Researcher: The target is an integrase DNA-binding domain-containing protein from Halomonadaceae.

Target sequence: MPLTSRKIATTKPGPKTIALSDGLGLELRISPNGHRGWRLRYTRPNGKRNMMSLGPYPEITLAEAREKRTDARRLIAKGIDPVEQRKEKKLEKELADTHTVRAMAKESQAISHRNLKKCGNTVPTKKSRVS

Starting nanobody, numbered sequentially along the chain: EVQLVESGGGLVQAGGSLRLSCVASGISISTGDLAWYRQPPGNERDWVATISDYGTYYADSVKGRFTVSRDNAKNTLYLQMNSLEPEDTATYYCWDHDNDIWGQGTLVTVSS

Modeller: Every structure and binding effect we discuss is a computational prediction, not a measurement.

Researcher: I'm tempted to drop the binder mutant Tyr57Arg/Asp98Glu. In CDR2, Tyr57 rests on the target's Ala77 and Lys78; in CDR3, Asp98 touches target Leu24 and forms a salt bridge with Arg73. Would I miss a better binder?

Modeller: No, drop it; predicted binding declines. No reliable pose emerges, so the cause is unclear, though an arginine beside target Lys78 could be repelled.

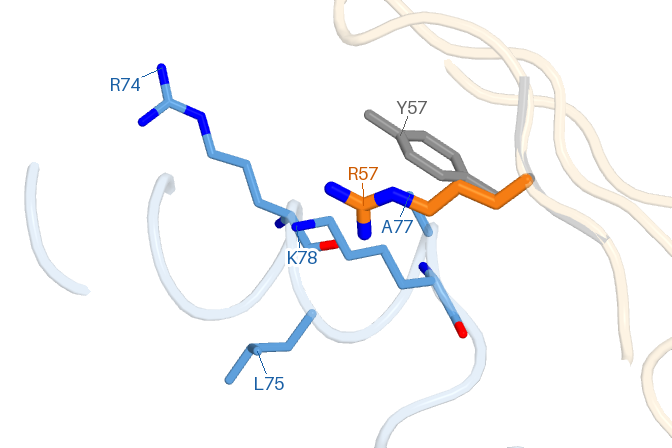
Tyr57Arg near target Ala77 and Lys78, with the old side chain gray, the new one orange and target residues blue. The close-ups each come from a single predicted structure, whose polar contacts are dashed; the discussion ignores those that don't recur across predictions.

Researcher: The binder's Thr50, in CDR2, sits against target Ala77 and hydrogen-bonds to its backbone. Does Thr50Trp lose or gain affinity?

Modeller: It is predicted to lose affinity, and its placement is uncertain. Tryptophan lacks threonine's hydroxyl and is probably too bulky so close to the target helix.

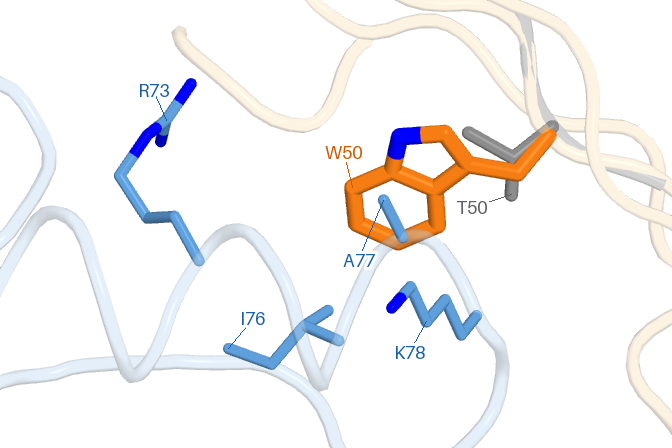
Thr50Trp with target Arg73, Ile76, Ala77 and Lys78.

Researcher: Asp100 in CDR3 forms a salt bridge with target Arg49. How would you characterise the impact of Asp100Ala on the bound state?

Modeller: The modelled bound state is stabilised, and this mutant becomes the parent sequence. Ala100 only grazes Arg49. Elsewhere, binder Tyr54 gains contact with target Arg74, while binder His97 leaves target Arg73 and Ile76. These contacts don't readily explain the gain; perhaps the salt bridge doesn't repay the cost of stripping water from the aspartate.

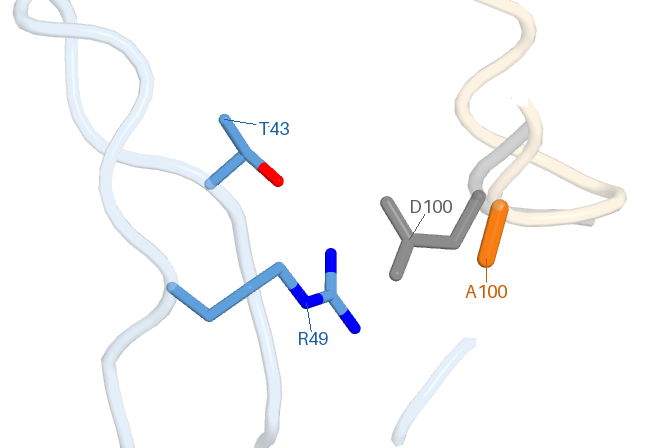
Asp100Ala beside target Thr43 and Arg49.

Researcher: Binder Asp98 still touches target Leu24 and pairs with Arg73. Will the target be bound less tightly after Asp98Leu?

Modeller: Yes, far less tightly in the prediction, with no dependable pose. Leucine cannot form the salt bridge and presumably adds too little packing to compensate.

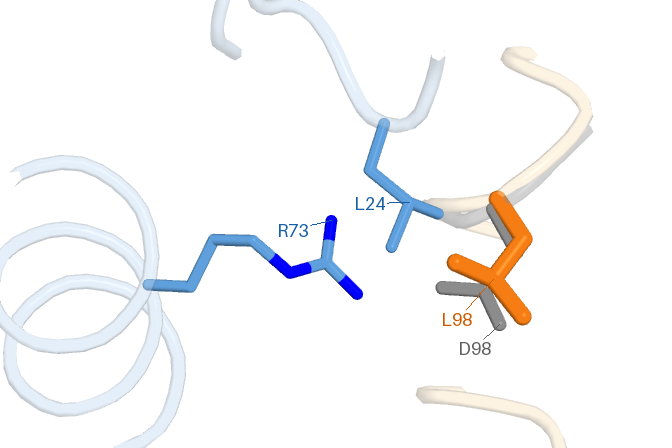
Asp98Leu with target Leu24 and Arg73.

Researcher: Binder Tyr57 lies against target Ala77 and Lys78, and Trp95 in CDR3 against target Thr43. Does Tyr57Phe/Trp95Thr compromise binding relative to the parent sequence?

Modeller: No, it's a predicted improvement, and both mutations carry forward. Phe57 keeps the same partners, suggesting the hydroxyl is dispensable, while Thr95 makes no lasting contact. Binder His97 now touches target Thr43 and makes a backbone hydrogen bond to Arg49. Binder Tyr54 reaches target Arg73, which loses its salt bridge with binder Asp33. Removing the tryptophan may let CDR3 settle differently, but neither mutation can be credited alone.

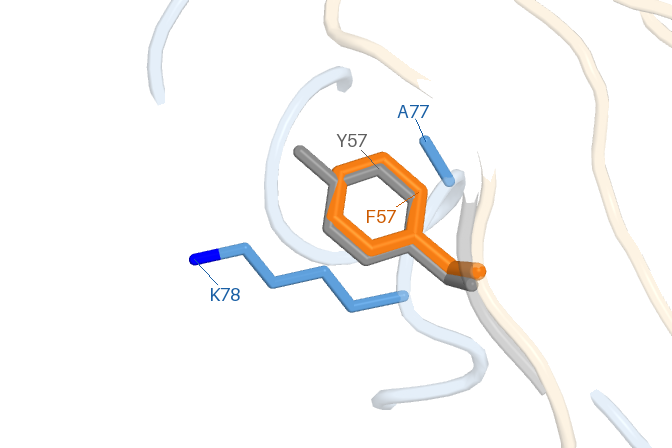
Tyr57Phe beside target Ala77 and Lys78.

Researcher: Phe57Leu replaces the binder's ring on target Ala77 and Lys78 with a branched side chain. Would leaving it out mean missing a better binder?

Modeller: No, computed binding declines sharply, and the binder finds no well-defined position. A flat ring probably covers the alanine and the lysine's hydrocarbon stem better than leucine does.

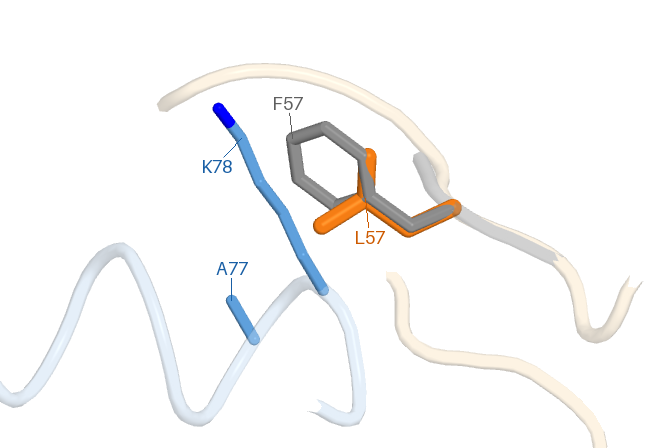
Phe57Leu with target Ala77 and Lys78.

Researcher: Thr50Phe/Phe57Leu changes that ring together with the binder threonine that hydrogen-bonds to target Ala77. Is affinity gained or lost?

Modeller: A great deal of predicted affinity is lost, and there is no trustworthy pose. Phe57Leu is already damaging alone, and a ring at position 50 fails to rescue it, possibly because space there is tight.

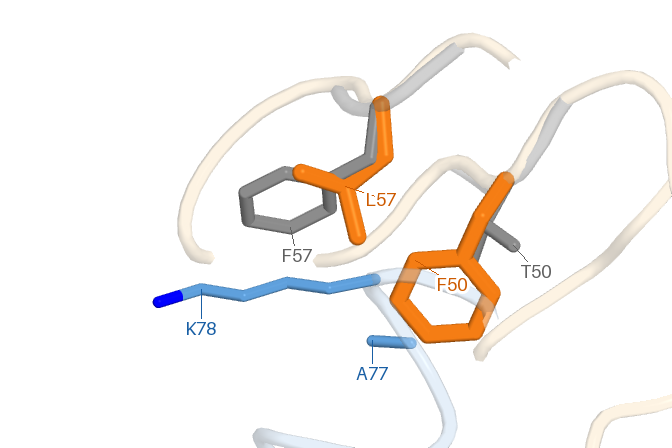
Thr50Phe/Phe57Leu near target Ala77 and Lys78.

Researcher: Tyr54 in CDR2 leans on target Arg73 and Arg74, and binder Ala100 now rests against target Arg49. What does Tyr54Leu/Ala100Thr do to the bound state?

Modeller: It is strongly destabilised in the model, leaving the new contacts uncertain. Losing an aromatic face against the arginines could matter, as could a branched residue at 100; the effects can't be separated.

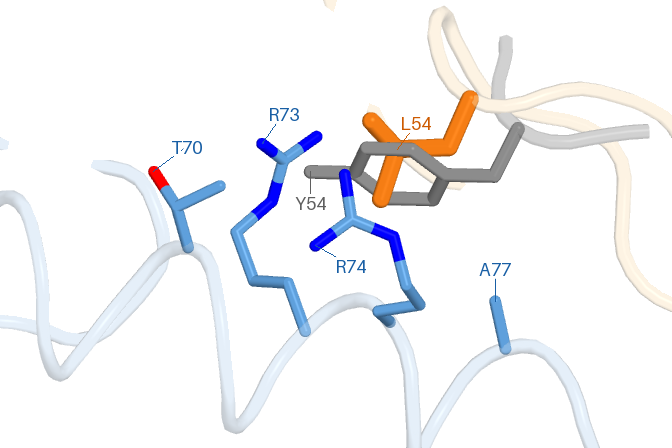
Tyr54Leu with target Thr70, Arg73, Arg74 and Ala77.

Researcher: Tyr54Asp/Asp98Lys replaces the same tyrosine and reverses the binder charge paired with target Arg73. Will the target be held less tightly?

Modeller: Yes, binding is expected to be much weaker. No convincing pose is available, but lysine would plausibly turn attraction to Arg73 into repulsion. That leaves the effect of Asp54 unknown.

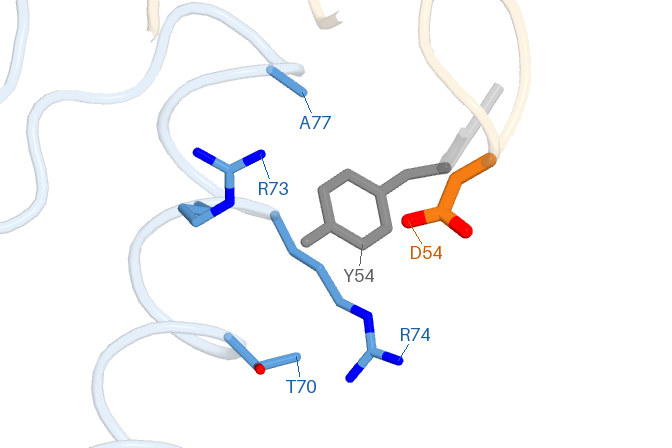
Tyr54Asp near target Thr70, Arg73, Arg74 and Ala77.

Researcher: Tyr54Glu/Asp98Phe also changes the binder's ring on target Arg73 and Arg74 and its acid beside Leu24 and Arg73. Does it compromise binding?

Modeller: No, predicted binding improves, making this the parent sequence. Glu54 touches target Arg74 and forms a salt bridge with it. Phe98 nestles among target Leu24, Gly25, Leu40, Tyr42, Arg73 and Ile76. Binder Asp33 comes against Arg73 and regains its salt bridge, and framework Tyr37 picks up the packing on target Thr43 that binder His97 gives up.

The ring probably fills a largely hydrophobic pocket better than leucine can, while other binder acids satisfy Arg73. Still, the gain belongs to the pair of mutations.

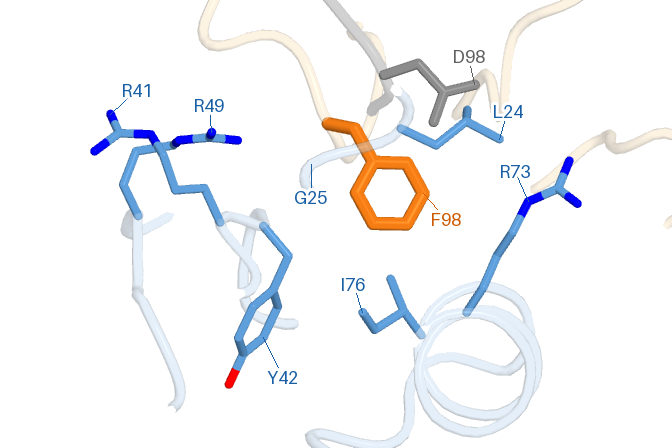
Asp98Phe with target Leu24, Gly25, Tyr42, Arg73 and Ile76.

Researcher: Binder Phe98 occupies that pocket, and Ala100 touches target Arg49. If I drop Phe98Lys/Ala100Asn from the panel, do I miss a better binder?

Modeller: No, drop it; predicted binding falls steeply, with no settled pose. Burying a positive charge among hydrophobic residues next to target Arg73 is probably costly, though Asn100 may contribute.

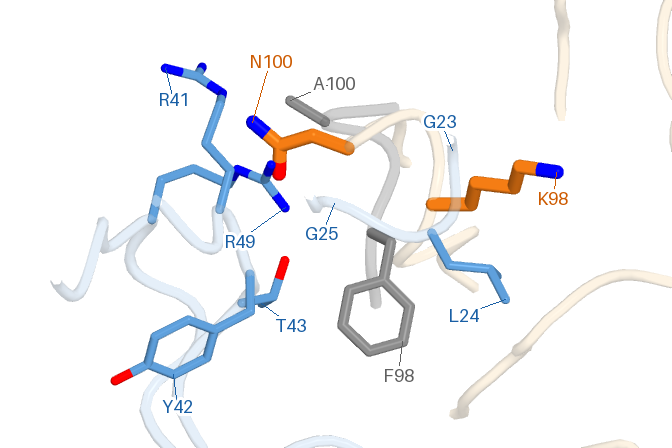
Phe98Lys/Ala100Asn near target Leu24, Gly25, Tyr42, Thr43 and Arg49.

Researcher: Asp33 in CDR1 touches target Arg73 and pairs with its charge. Does Asp33Glu/Phe98Asn, which also replaces the ring in the pocket, lose or gain affinity?

Modeller: It loses heavily in computed affinity, and its contacts can't be assigned. A small, polar asparagine seems a poor match for the pocket, but the longer acid could share the blame.

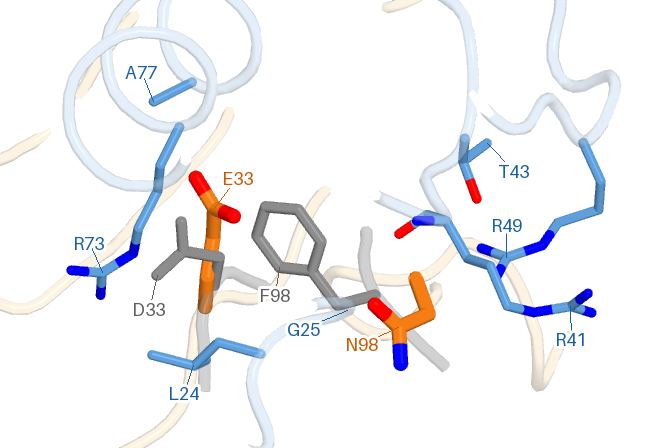
Asp33Glu/Phe98Asn with target Leu24, Gly25, Arg73 and Ala77.

Researcher: Asp33Glu/Phe57Trp lengthens the binder acid at target Arg73 and enlarges the ring on target Ala77 and Lys78. How does the bound state respond?

Modeller: It is predicted to be destabilised. Glu33 keeps the salt bridge, shifting its packing from Arg73 to Ala77, and Trp57 retains the ring's partners. The contacts offer no clear explanation, although two larger side chains might crowd Ala77.

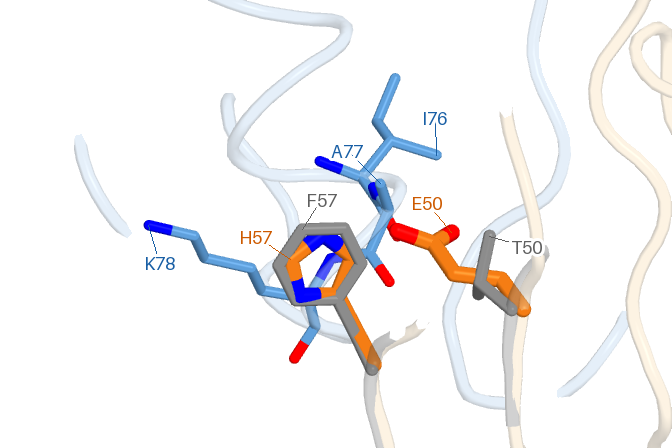
Thr50Glu/Phe57His with target Ile76, Ala77 and Lys78.

Researcher: Thr50Glu/Phe57His comes just before Asp33Glu/Phe57Trp, on the same parent sequence. It replaces the binder threonine bonded to target Ala77 and the ring on Ala77 and Lys78. Is the target bound less tightly?

Modeller: Yes, far less tightly by prediction, with no reliable pose. Charged glutamate cannot donate a hydrogen bond as threonine can, and histidine is smaller and more polar than phenylalanine; either might be responsible. The predicted loss is larger than for Asp33Glu/Phe57Trp, and neither mutant carries forward.

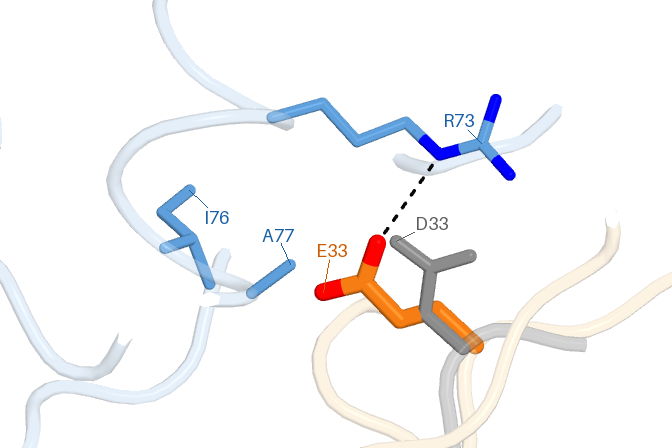
Asp33Glu beside target Arg73, Ile76 and Ala77.

Researcher: Phe98Trp/Ala100Gln enlarges both the binder's ring in the pocket and its alanine on target Arg49. Does that compromise binding relative to the parent sequence?

Modeller: Yes, it compromises modelled binding. Trp98 keeps the pocket contacts except target Gly25, and Gln100 still touches Arg49, but binder His97 loses its backbone hydrogen bond to that arginine. Extra bulk at either position may nudge CDR3 out of place.

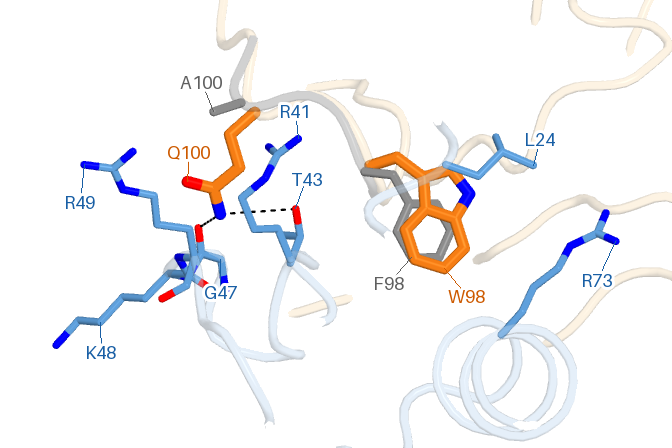
Phe98Trp/Ala100Gln with target Leu24, Thr43, Arg49 and Arg73.

Researcher: In CDR2, Asp53 forms a salt bridge with target Arg73, and Glu54 with target Arg74. Would skipping Asp53Glu/Glu54Trp mean missing a better binder?

Modeller: Yes, keep it; it is predicted to bind better and becomes the parent sequence. Glu53 preserves the bridge to Arg73, while Trp54 trades its predecessor's bridge for packing against both arginines. Binder Asp33 loses its packing on Arg73 but stays paired with it. A broad aromatic face suits arginine side chains, which may explain the gain, though Glu53 could also contribute.

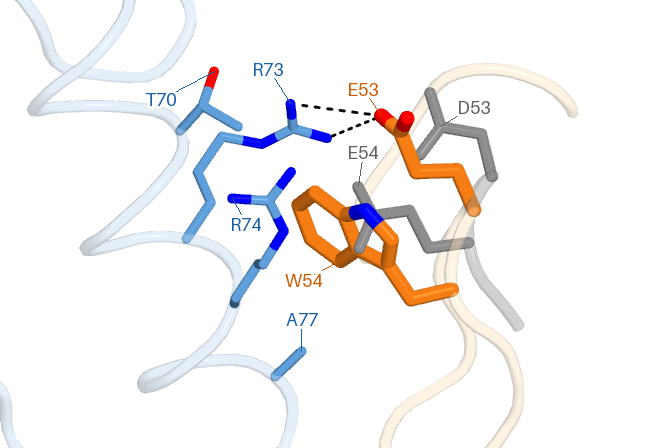
Asp53Glu/Glu54Trp near target Thr70, Arg73, Arg74 and Ala77.

Researcher: In this parent sequence, Phe57 still lies on target Ala77 and Lys78. Does Phe57Leu lose or gain affinity here?

Modeller: Predicted affinity drops greatly, so Phe57 stays. This time Leu57 is seen touching the same target residues, so the contacts alone don't explain the loss. The ring's shape and area probably matter.

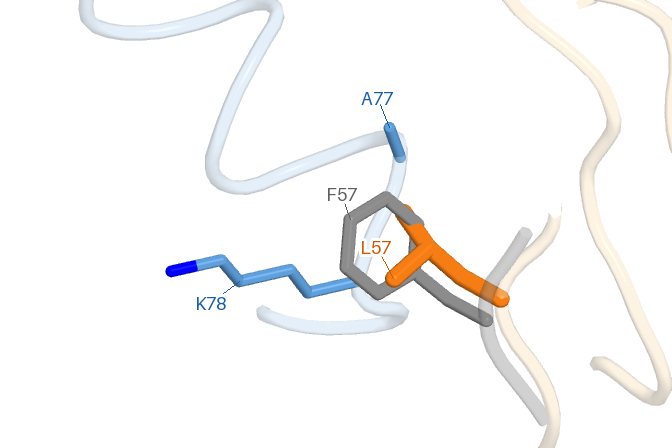
Phe57Leu beside target Ala77 and Lys78.

Researcher: Which design is best overall?

Modeller: The one carrying Asp53Glu/Tyr54Trp/Tyr57Phe/Trp95Thr/Asp98Phe/Asp100Ala. It is predicted to bind far better than the starting nanobody, with a confidently modelled interface.

Its sequence is: EVQLVESGGGLVQAGGSLRLSCVASGISISTGDLAWYRQPPGNERDWVATISEWGTFYADSVKGRFTVSRDNAKNTLYLQMNSLEPEDTATYYCTDHFNAIWGQGTLVTVSS

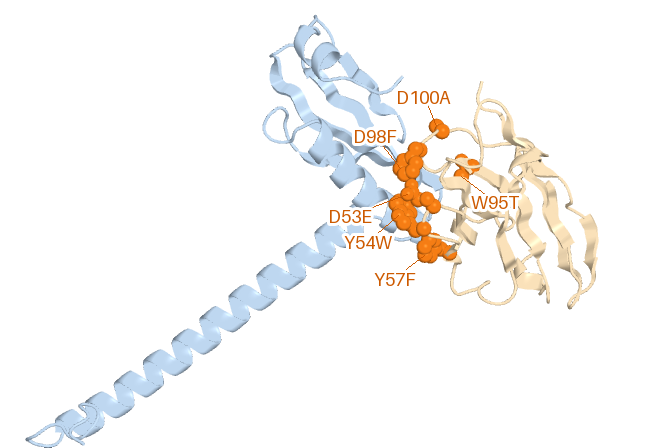
The whole final complex, with the target pale blue, the binder pale orange and side chains that differ from the start as orange spheres.

Researcher: What does this target want from a binder?

Modeller: The predictions favor aromatic rings supported by nearby acids. Binder Phe98 fills the pocket around target Leu24, Leu40, Tyr42 and Ile76. Binder Phe57 covers target Ala77 and Lys78, and binder Trp54 lies on target Arg73 and Arg74, with the binder's Asp33 and Glu53 pairing with Arg73. The evidence for a ring is most direct at 57, since Phe98 and Trp54 each arrive with another mutation.

They also favor small residues at binder positions 50 and 100: threonine to hydrogen-bond with target Ala77, and alanine beside target Arg49. The binder's His97 and framework Tyr37 and Trp47 hydrogen-bond to the target backbone from Thr43 to Pro45, with binder Trp102 packing alongside, though no mutant tests these.

The predictions argue against leucine at 57 or 98 and tryptophan at 50. Less directly, the double mutants discourage phenylalanine or glutamate at 50, polar or oversized replacements at 57 and 98, and anything larger than alanine at 100.